# Reshaping a nanobody against an Enterococcus Mrr domain protein

Target sequence: MNELLTENEVVEIMMSYLNSQGYTIERYATTTQTGIDIEAFKNGNKICIEAKGATSSMKDSARYGKPFNDNQVKNHIGKAVVAALKVLNQECKDTISAIALPNNATHKKQINEIQTPLKQLGIKVFLVSKDNVLDYF

Starting nanobody (VHH): EVQLLESGGGEVQPGGSLRLSCAASGFTISKYMMHWYRQAPGKQREWVSTIIRMGSTFYAESVKGRFTISRDNAKNTLYLQMSSLRAEDTAVYYCARQDEVRPKPLVWGQGTLVTVKP

A model of the two together, with the target as the first chain:
């Protein structure tokens, strides 16, 4: 069973994964900050990652500990795609634009529905579990 | 003032064990991702292990199953339990705190030397 990861947890797991891949984390954002969630470098090549969680990061939120429903996941993925597209538009051509999502059925189903155009645009997708990161496409 | 002070290094035979400590002052250790890195003579500093704020732990493939990162929030101290030590584990071990800002996203300790001798 997949854990209900918050966005902050997805971010921290992704940072640990990037460390294991030889990246240096330049910046990351918490839920209270704006901008792309992770910026990291390896051999002068930048990766920018937008992350989404499966549940609210805010402990006082009414939805804390409750999984996002299908419509919420759709909206979160839509925001992530827009953010990833802005990275491609704003950064140099060597920058990798990526989306990190919880590795669960709801997120996987919905990202699969847009896989082909994301691949054509060169937007990478990672699926994140408590203890693992899958370089999905 | 933020400080990280490593201790517990020393000489050990192959297959031996050591526990490294990193005493943190000037901040609360549980509020940050914390890392261990190491640097062997003549090599680049390499990532060894991370504990994230929520407590999940992550390891470089070369140390999985042999090293365990942990923290004691009451003592504000990070640990690295090393077992089944090998010659290739010989290095200076550094504790690091993950920060969000540039230009230096890591705050480093001064290091503690681990030597695995035949």
């Amino acid at each position: 069973m997949n854990e209900l990861l918050t966005e902050n947890e997805v971010v921290e797991i992704m940072m640990s994964y990037l460390n294991s891949q030889g990246y240096t984390i330049e910046r990351y954002a918490t839920t209270t900050q704006t901008g792309i969630d992770i910026e990291a470098f390896k051999n002068g090549n930048k990766i920018c990652i937008e992350a989404k969680g499966a549940t609210s990061s805010m402990k006082d939120s009414a939805r804390y500990g409750k999984p996002f429903n299908d419509n919420q996941v759709k909206n979160h993925i839509g925001k992530a795609v827009v953010a990833a597209l802005k990275v491609l538009n704003q950064e140099c051509k060597d920058t990798i634009s990526a989306i990190a999502l919880p590795n669960n059925a709801t997120h996987k189903k919905q990202i699969n529905e847009i896989q082909t155009p994301l691949k054509q645009l060169g937007i990478k997708v990672f699926l994140v579990s408590k203890d693992n990161v899958l370089d999905y496409f | 003032e933020v400080q990280l002070l490593e201790s517990g290094g020393g000489e050990v035979q192959p297959g031996g064990s050591l526990r490294l400590s990193c005493a943190a002052s000037g901040f609360t250790i549980s509020k940050y991702m914390m890392h261990w890195y190491r640097q062997a003579p003549g090599k680049q500093r390499e990532w060894v292990s991370t504990i994230i704020r929520m407590g999940s732990t992550f390891y470089a493939e070369s140390v999985k199953g042999r090293f365990t990162i942990s923290r004691d929030n009451a003592k504000n101290t990070l640990y690295l339990q090393m077992s089944s030590l090998r010659a290739e584990d010989t290095a200076v071990y550094y504790c690091a705190r993950q920060d969000e800002v540039r230009p230096k996203p890591l705050v480093w300790g001064q290091g503690t030397l681990v030597t695995v001798k035949p």

The target is an Enterococcus restriction endonuclease type IV Mrr domain-containing protein, or possibly one domain of it. The site spans a helical face, including target Glu12, Ile13, Met15 and Ser16, and a strand carrying Glu26, Arg27 and Tyr28. The binder's CDR1, CDR2 and framework Trp47 meet the helical face, while CDR3 reaches the strand. Numbering is sequential along each chain and follows no antibody scheme.

All structures and binding effects here are a model's predictions, plausible but unmeasured. Each round makes replacements in the reference, the best binder so far.

## Round 1

Problem: What does Asp99Ile + Glu100Met + Arg102Ser do in CDR3?

Solution: Predicted binding is essentially unchanged, so the reference stays. Met100 keeps the packing on target Tyr28 and adds Thr30, but loses the Gln33 hydrogen bond. Ser102 trades salt bridges with target Glu26 and Glu39 for a hydrogen bond to Glu26's backbone, suggesting those bridges are replaceable.

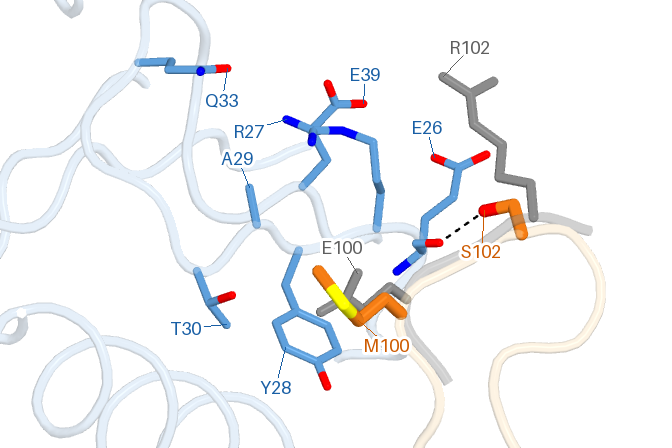
Glu100Met and Arg102Ser, old side chains gray and new ones orange, near target Glu26, Tyr28 and Gln33 in blue. Each close-up shows one of several predicted models, with close polar atoms joined by dashes; the discussion ignores those that don't recur across predictions.

## Round 2

Problem: How does Ile52Asn + Gln98Phe fare?

Solution: Computed binding drops sharply. In the reference, Ile52 in CDR2 rests against target Glu12, and Gln98 in CDR3 against target Met15 and Tyr28. The variant cannot be placed reliably, so its contacts offer no explanation.

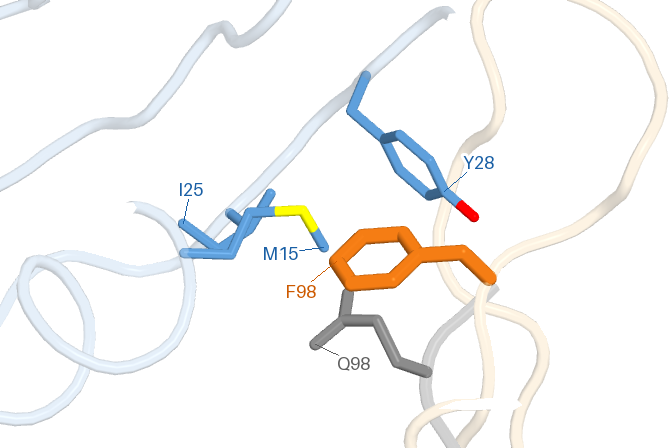
Gln98Phe beside target Met15, Ile25 and Tyr28.

## Round 3

Problem: What follows from Arg53Ser + Phe58Arg in CDR2?

Solution: The pair is expected to hurt. Ser53 hydrogen-bonds to target Glu12 but cannot keep the salt bridge. Arg58 contacts target Ser16 and Tyr17, giving up the phenyl ring's packing against Ile13 and Asp131. Binder Gln98 also leaves target Met15. Any of these losses could contribute.

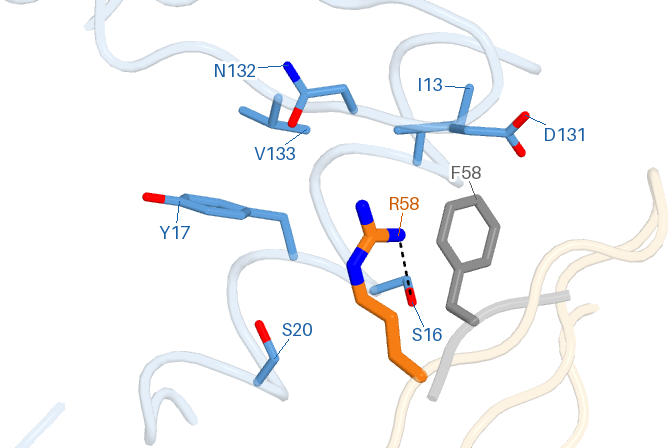
Phe58Arg among target Ile13, Ser16, Tyr17 and Asp131.

## Round 4

Problem: What is the effect of Ile52Thr + Ser56Phe + Glu100Lys?

Solution: Predicted binding is greatly reduced, and no dependable complex emerges. The replacements shrink the side chain against target Glu12, add bulk near Lys130 and reverse a charge beside Tyr28 and Gln33. Their effects cannot be separated.

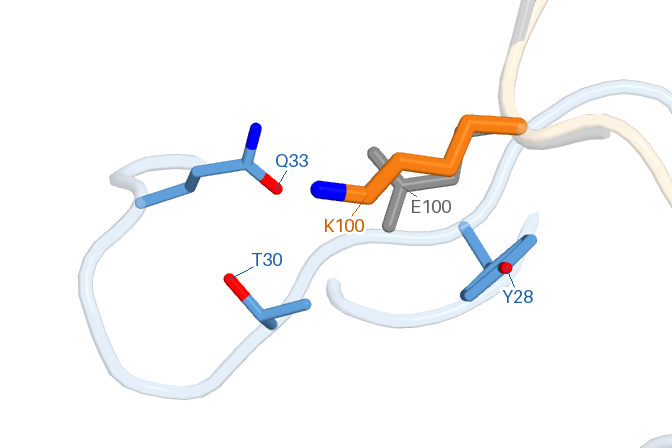
Glu100Lys near target Tyr28, Thr30 and Gln33.

## Round 5

Problem: Does Ser56Tyr + Glu100Trp + Arg102Lys help or hurt?

Solution: It is predicted to be deleterious. Tyr56 now leans on target Lys130, and Trp100 covers target Tyr28, Thr30 and Gln33. However, the hydrogen bond to Gln33 and the salt bridges to Glu26 and Glu39 disappear. The added aromatic packing apparently does not compensate.

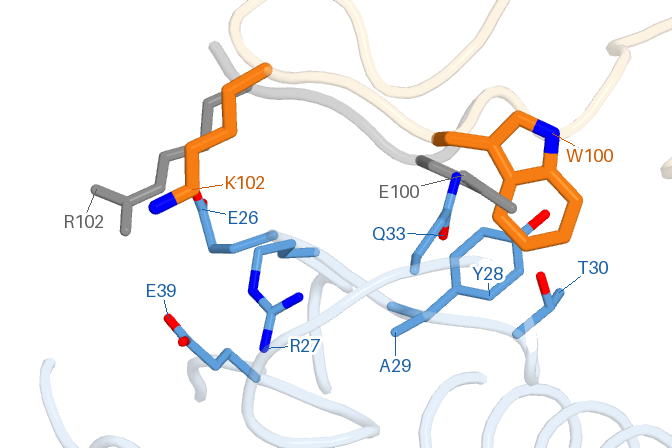
Glu100Trp and Arg102Lys with target Glu26, Tyr28, Gln33 and Glu39.

## Round 6

Problem: What happens with Thr50Arg + Ile52Arg in CDR2?

Solution: Computed binding falls steeply, leaving the binder's placement uncertain. In the reference, Thr50 grazes target Ser16 and Asn19, while Ile52 lies against target Glu12. Two long, charged side chains may not fit so close to the helix.

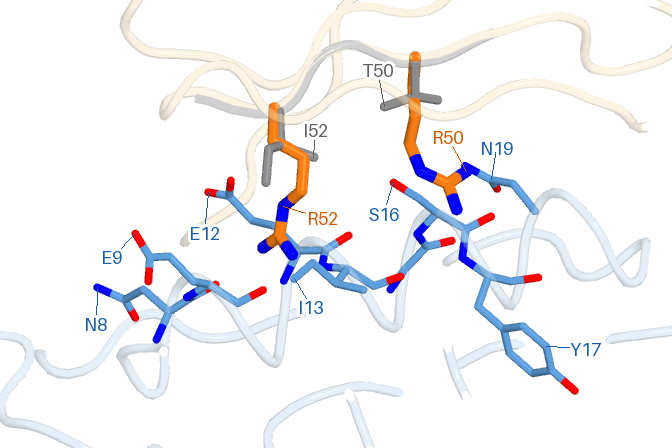
Thr50Arg and Ile52Arg, overlaid on the earlier design's pose, near target Glu12, Ser16 and Asn19.

## Round 7

Problem: How does Thr50Ser + Phe58Asn compare with the reference?

Solution: It is predicted to diminish binding greatly. Ser50 keeps the same faint contacts as threonine. Asn58 exchanges packing across target Ile13, Ser16 and Asp131 for a hydrogen bond to Ser16's backbone. Losing the broad nonpolar ring is the likelier cause, though it is not tested alone.

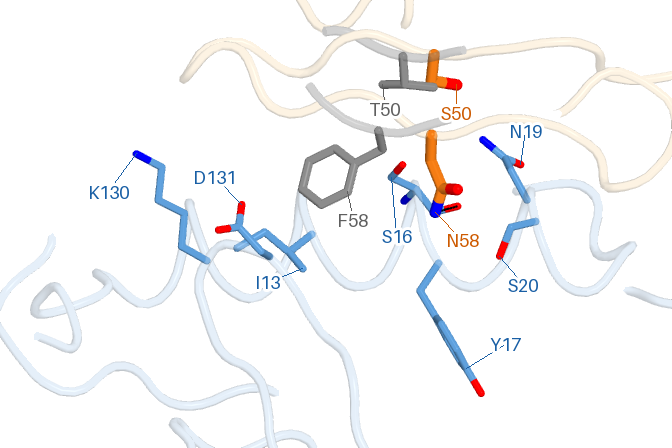
Thr50Ser and Phe58Asn facing target Ile13, Ser16, Asn19 and Asp131.

## Round 8

Problem: What does Glu100Pro + Pro105Tyr do in CDR3?

Solution: Computed binding goes down. Pro100 stays against target Tyr28 but cannot hydrogen-bond to Gln33, and Tyr105 finds no lasting partner. Binder Pro103 takes over the contact with target Ile25, while binder Arg102 stops packing against target Glu26. New packing by binder Met33 and Thr50 on target Ser16 seems insufficient to offset this.

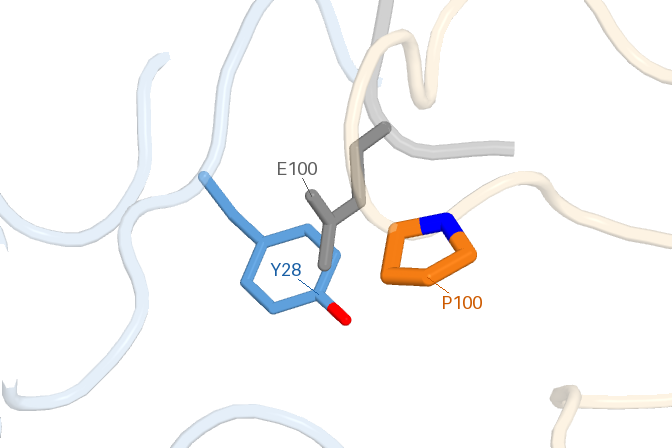
Glu100Pro beside target Tyr28, with the old binder overlaid on the new pose.

## Round 9

Problem: How does Met54Ile + Glu100Val + Pro105Leu fare?

Solution: Predicted binding is reduced. Ile54 still touches target Glu9. Val100 gains a backbone hydrogen bond to target Tyr28 but loses the bond to Gln33, and Leu105 leaves target Ile25. Binder Pro103 and Lys104 settle onto the strand as Arg102 loses its packing there, perhaps a less favorable loop arrangement.

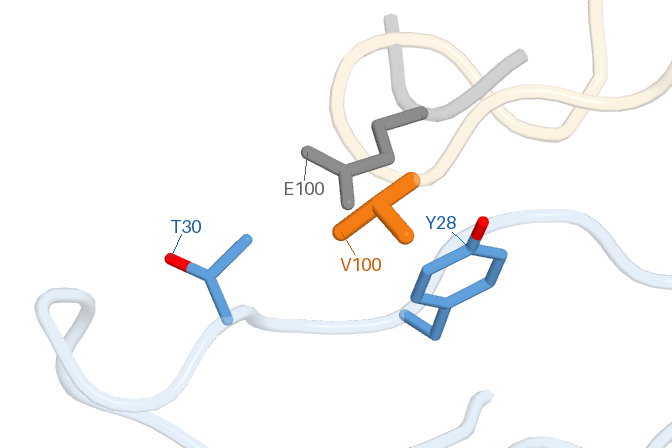
Glu100Val near target Tyr28 and Thr30, with the old binder overlaid on the new pose.

## Round 10

Problem: What follows from Met33Arg + Gln98Val?

Solution: The pair is expected to hurt badly, and yields no trustworthy complex. Both original residues touch target Met15, and Met33 in CDR1 also meets target Glu12. Arginine might seem suited to that glutamate, but could put a charge against the nonpolar methionine. Valine's shorter reach may matter too.

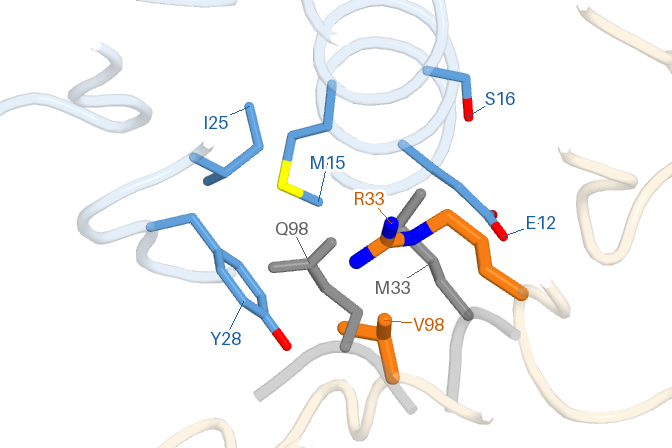
Met33Arg and Gln98Val around target Glu12, Met15 and Tyr28.

## Round 11

Problem: Does Arg53Gly + Phe58Tyr + Asp99Tyr help or hurt?

Solution: It is predicted to be strongly deleterious, with no reliable placement. Glycine cannot form the salt bridge to target Glu12, while the tyrosines add a hydroxyl near target Ile13 and bulk near Tyr28. Which matters most is unresolved.

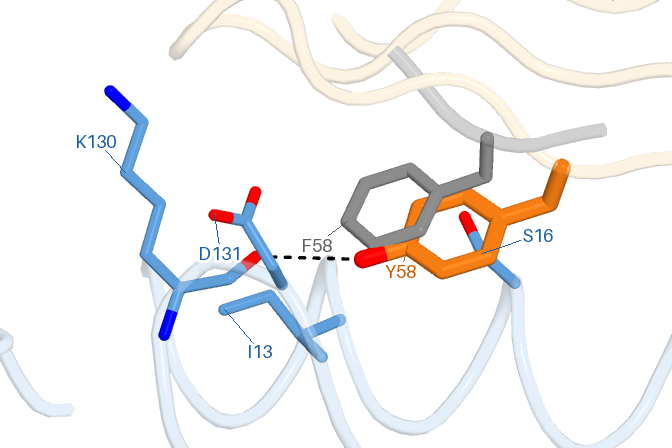
Phe58Tyr with target Ile13, Ser16, Lys130 and Asp131.

## Round 12

Problem: What is the effect of Gln98Asn + Arg102Thr in CDR3?

Solution: Computed binding goes up, and this variant replaces the starting design as the reference. Asn98 trades packing on target Met15 and Tyr28 for a hydrogen bond to Tyr28. Thr102 gives up the salt bridges, rests on target Arg27 and bonds to Tyr28's backbone. The backbone of binder Asp99 also bonds to that tyrosine, although binder Glu100 loses its packing there. Shorter polar side chains may let the loop fit the strand more closely.

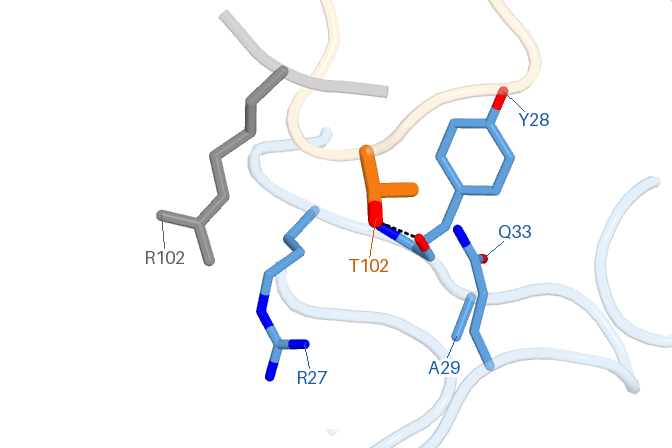
Arg102Thr near target Arg27 and Tyr28, with the old binder overlaid on the new pose.

## Round 13

Problem: What happens with Tyr32Ser + Val101His + Pro105Gly?

Solution: Predicted binding is improved, and all three carry forward. None of these positions touches the target consistently in the reference. Ser32 in CDR1 still does not, while His101 and Gly105 only brush target Gln33 and Tyr28, respectively. Binder Lys104 gains a salt bridge to target Glu26, so the benefit may come indirectly through loop shape.

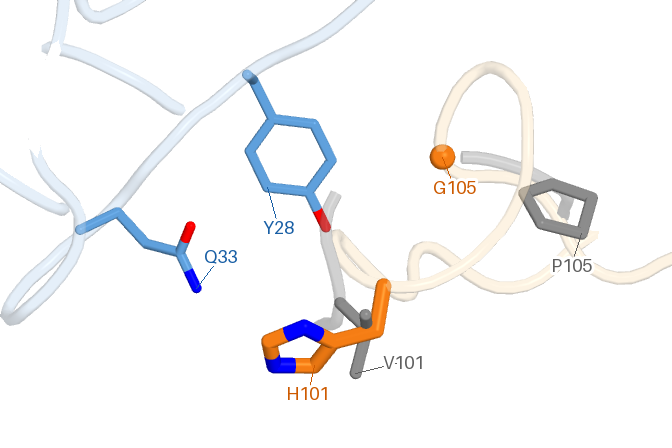
Val101His and Pro105Gly near target Tyr28 and Gln33.

## Round 14

Problem: How does Thr50Tyr + Met54Tyr + His101Thr compare with the reference?

Solution: Computed binding plunges, so the reference stays. Flexible Met54 fits among target Leu5, Glu9 and Lys130, and small Thr50 sits near target Ser16. Rigid rings may crowd these spots, but without a credible bound structure this remains a guess.

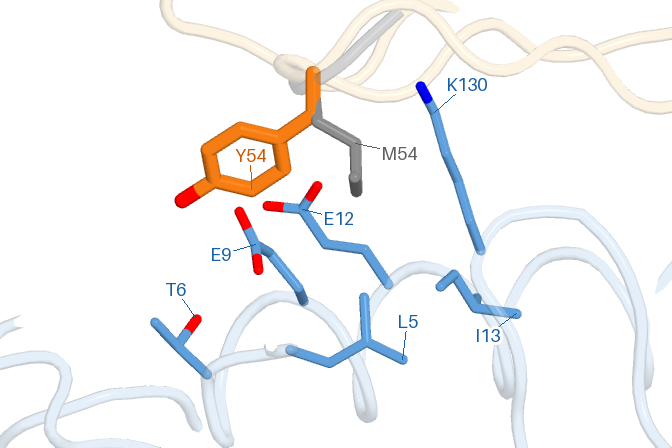
Met54Tyr, overlaid on the earlier design's pose, among target Leu5, Glu9 and Lys130.

## Round 15

Problem: What does Ile29Val + Glu100Asp + Pro103Gly do?

Solution: It is predicted to boost binding and becomes the reference. Asp100 hydrogen-bonds to target Tyr28, giving up glutamate's wider contacts with Tyr28, Thr30 and Gln33. Gly103 forms a backbone-to-backbone bond with target Tyr28, plausibly because glycine offers flexibility and an amide hydrogen that proline lacks. Binder Asn98 regains its bond to that tyrosine, and Lys104 swaps its salt bridge for packing on target Arg27. Val29 in CDR1 makes no lasting contact.

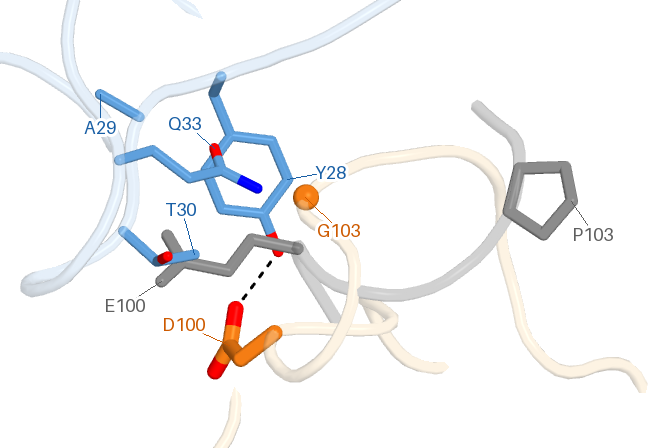
Glu100Asp and Pro103Gly beside target Tyr28, Thr30 and Gln33.

## Round 16

Problem: What follows from Phe58Glu + Asn98Tyr + Asp99Arg?

Solution: Predicted binding is much reduced, and the reference stays. Glu58 keeps target Ser16 but loses Ile13 and Asp131, whose negative charge may repel it. Tyr98 lies against target Met15 and Tyr28 without asparagine's hydrogen bond, and Arg99 finds no stable partner. Binder Asp100 and Gly103 also lose their bonds to target Tyr28.

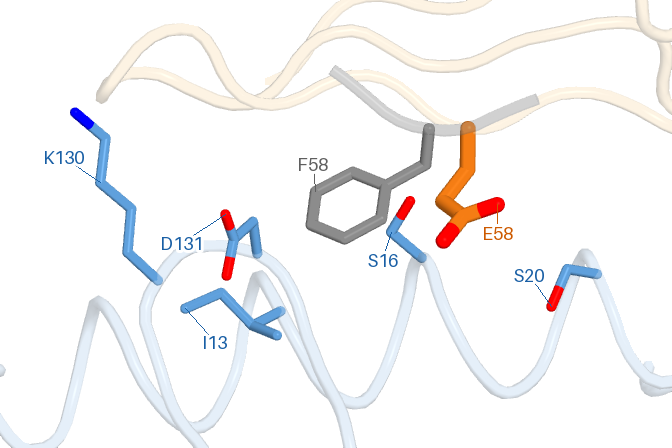
Phe58Glu near target Ile13, Ser16 and Asp131.

## The resulting design

The best design comes from round 15, with predicted binding far above the start. It carries Ile29Val + Tyr32Ser + Gln98Asn + Glu100Asp + Val101His + Arg102Thr + Pro103Gly + Pro105Gly, and its interface is modelled with confidence.

Final sequence: EVQLLESGGGEVQPGGSLRLSCAASGFTVSKSMMHWYRQAPGKQREWVSTIIRMGSTFYAESVKGRFTISRDNAKNTLYLQMSSLRAEDTAVYYCARNDDHTGKGLVWGQGTLVTVKP

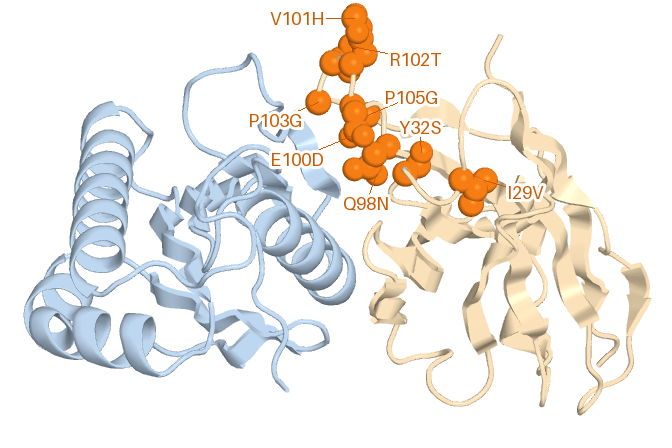
The final complex, target pale blue and binder pale orange, with side chains that differ from the start as orange spheres.

## What this target wants

Replacements always come in groups here, so preferences at single positions are inferences.

On the helical face, the predictions favor keeping the binder's nonpolar side chains: Met33 against target Glu12 and Met15, Trp47 against Asn19 and Ser20, Ile52 against Glu12 and Ile13, Met54 against Leu5, Glu9 and Lys130, and Phe58 against Ile13, Ser16 and Asp131. Binder Arg53 adds a salt bridge to target Glu12, and small Ser56 hydrogen-bonds to target Lys130 and Asp131.

Along the strand, they favor short polar residues and glycine in CDR3. Binder Asn98, Asp100 and Gly103 all hydrogen-bond to target Tyr28, supported by Thr102 at target Gln33 and Lys104 at target Arg27. The original salt bridges from binder position 102 appear dispensable.

The predictions argue against polar or charged replacements at binder positions 52 and 58, bulky residues at 50, and aromatic rings at 98.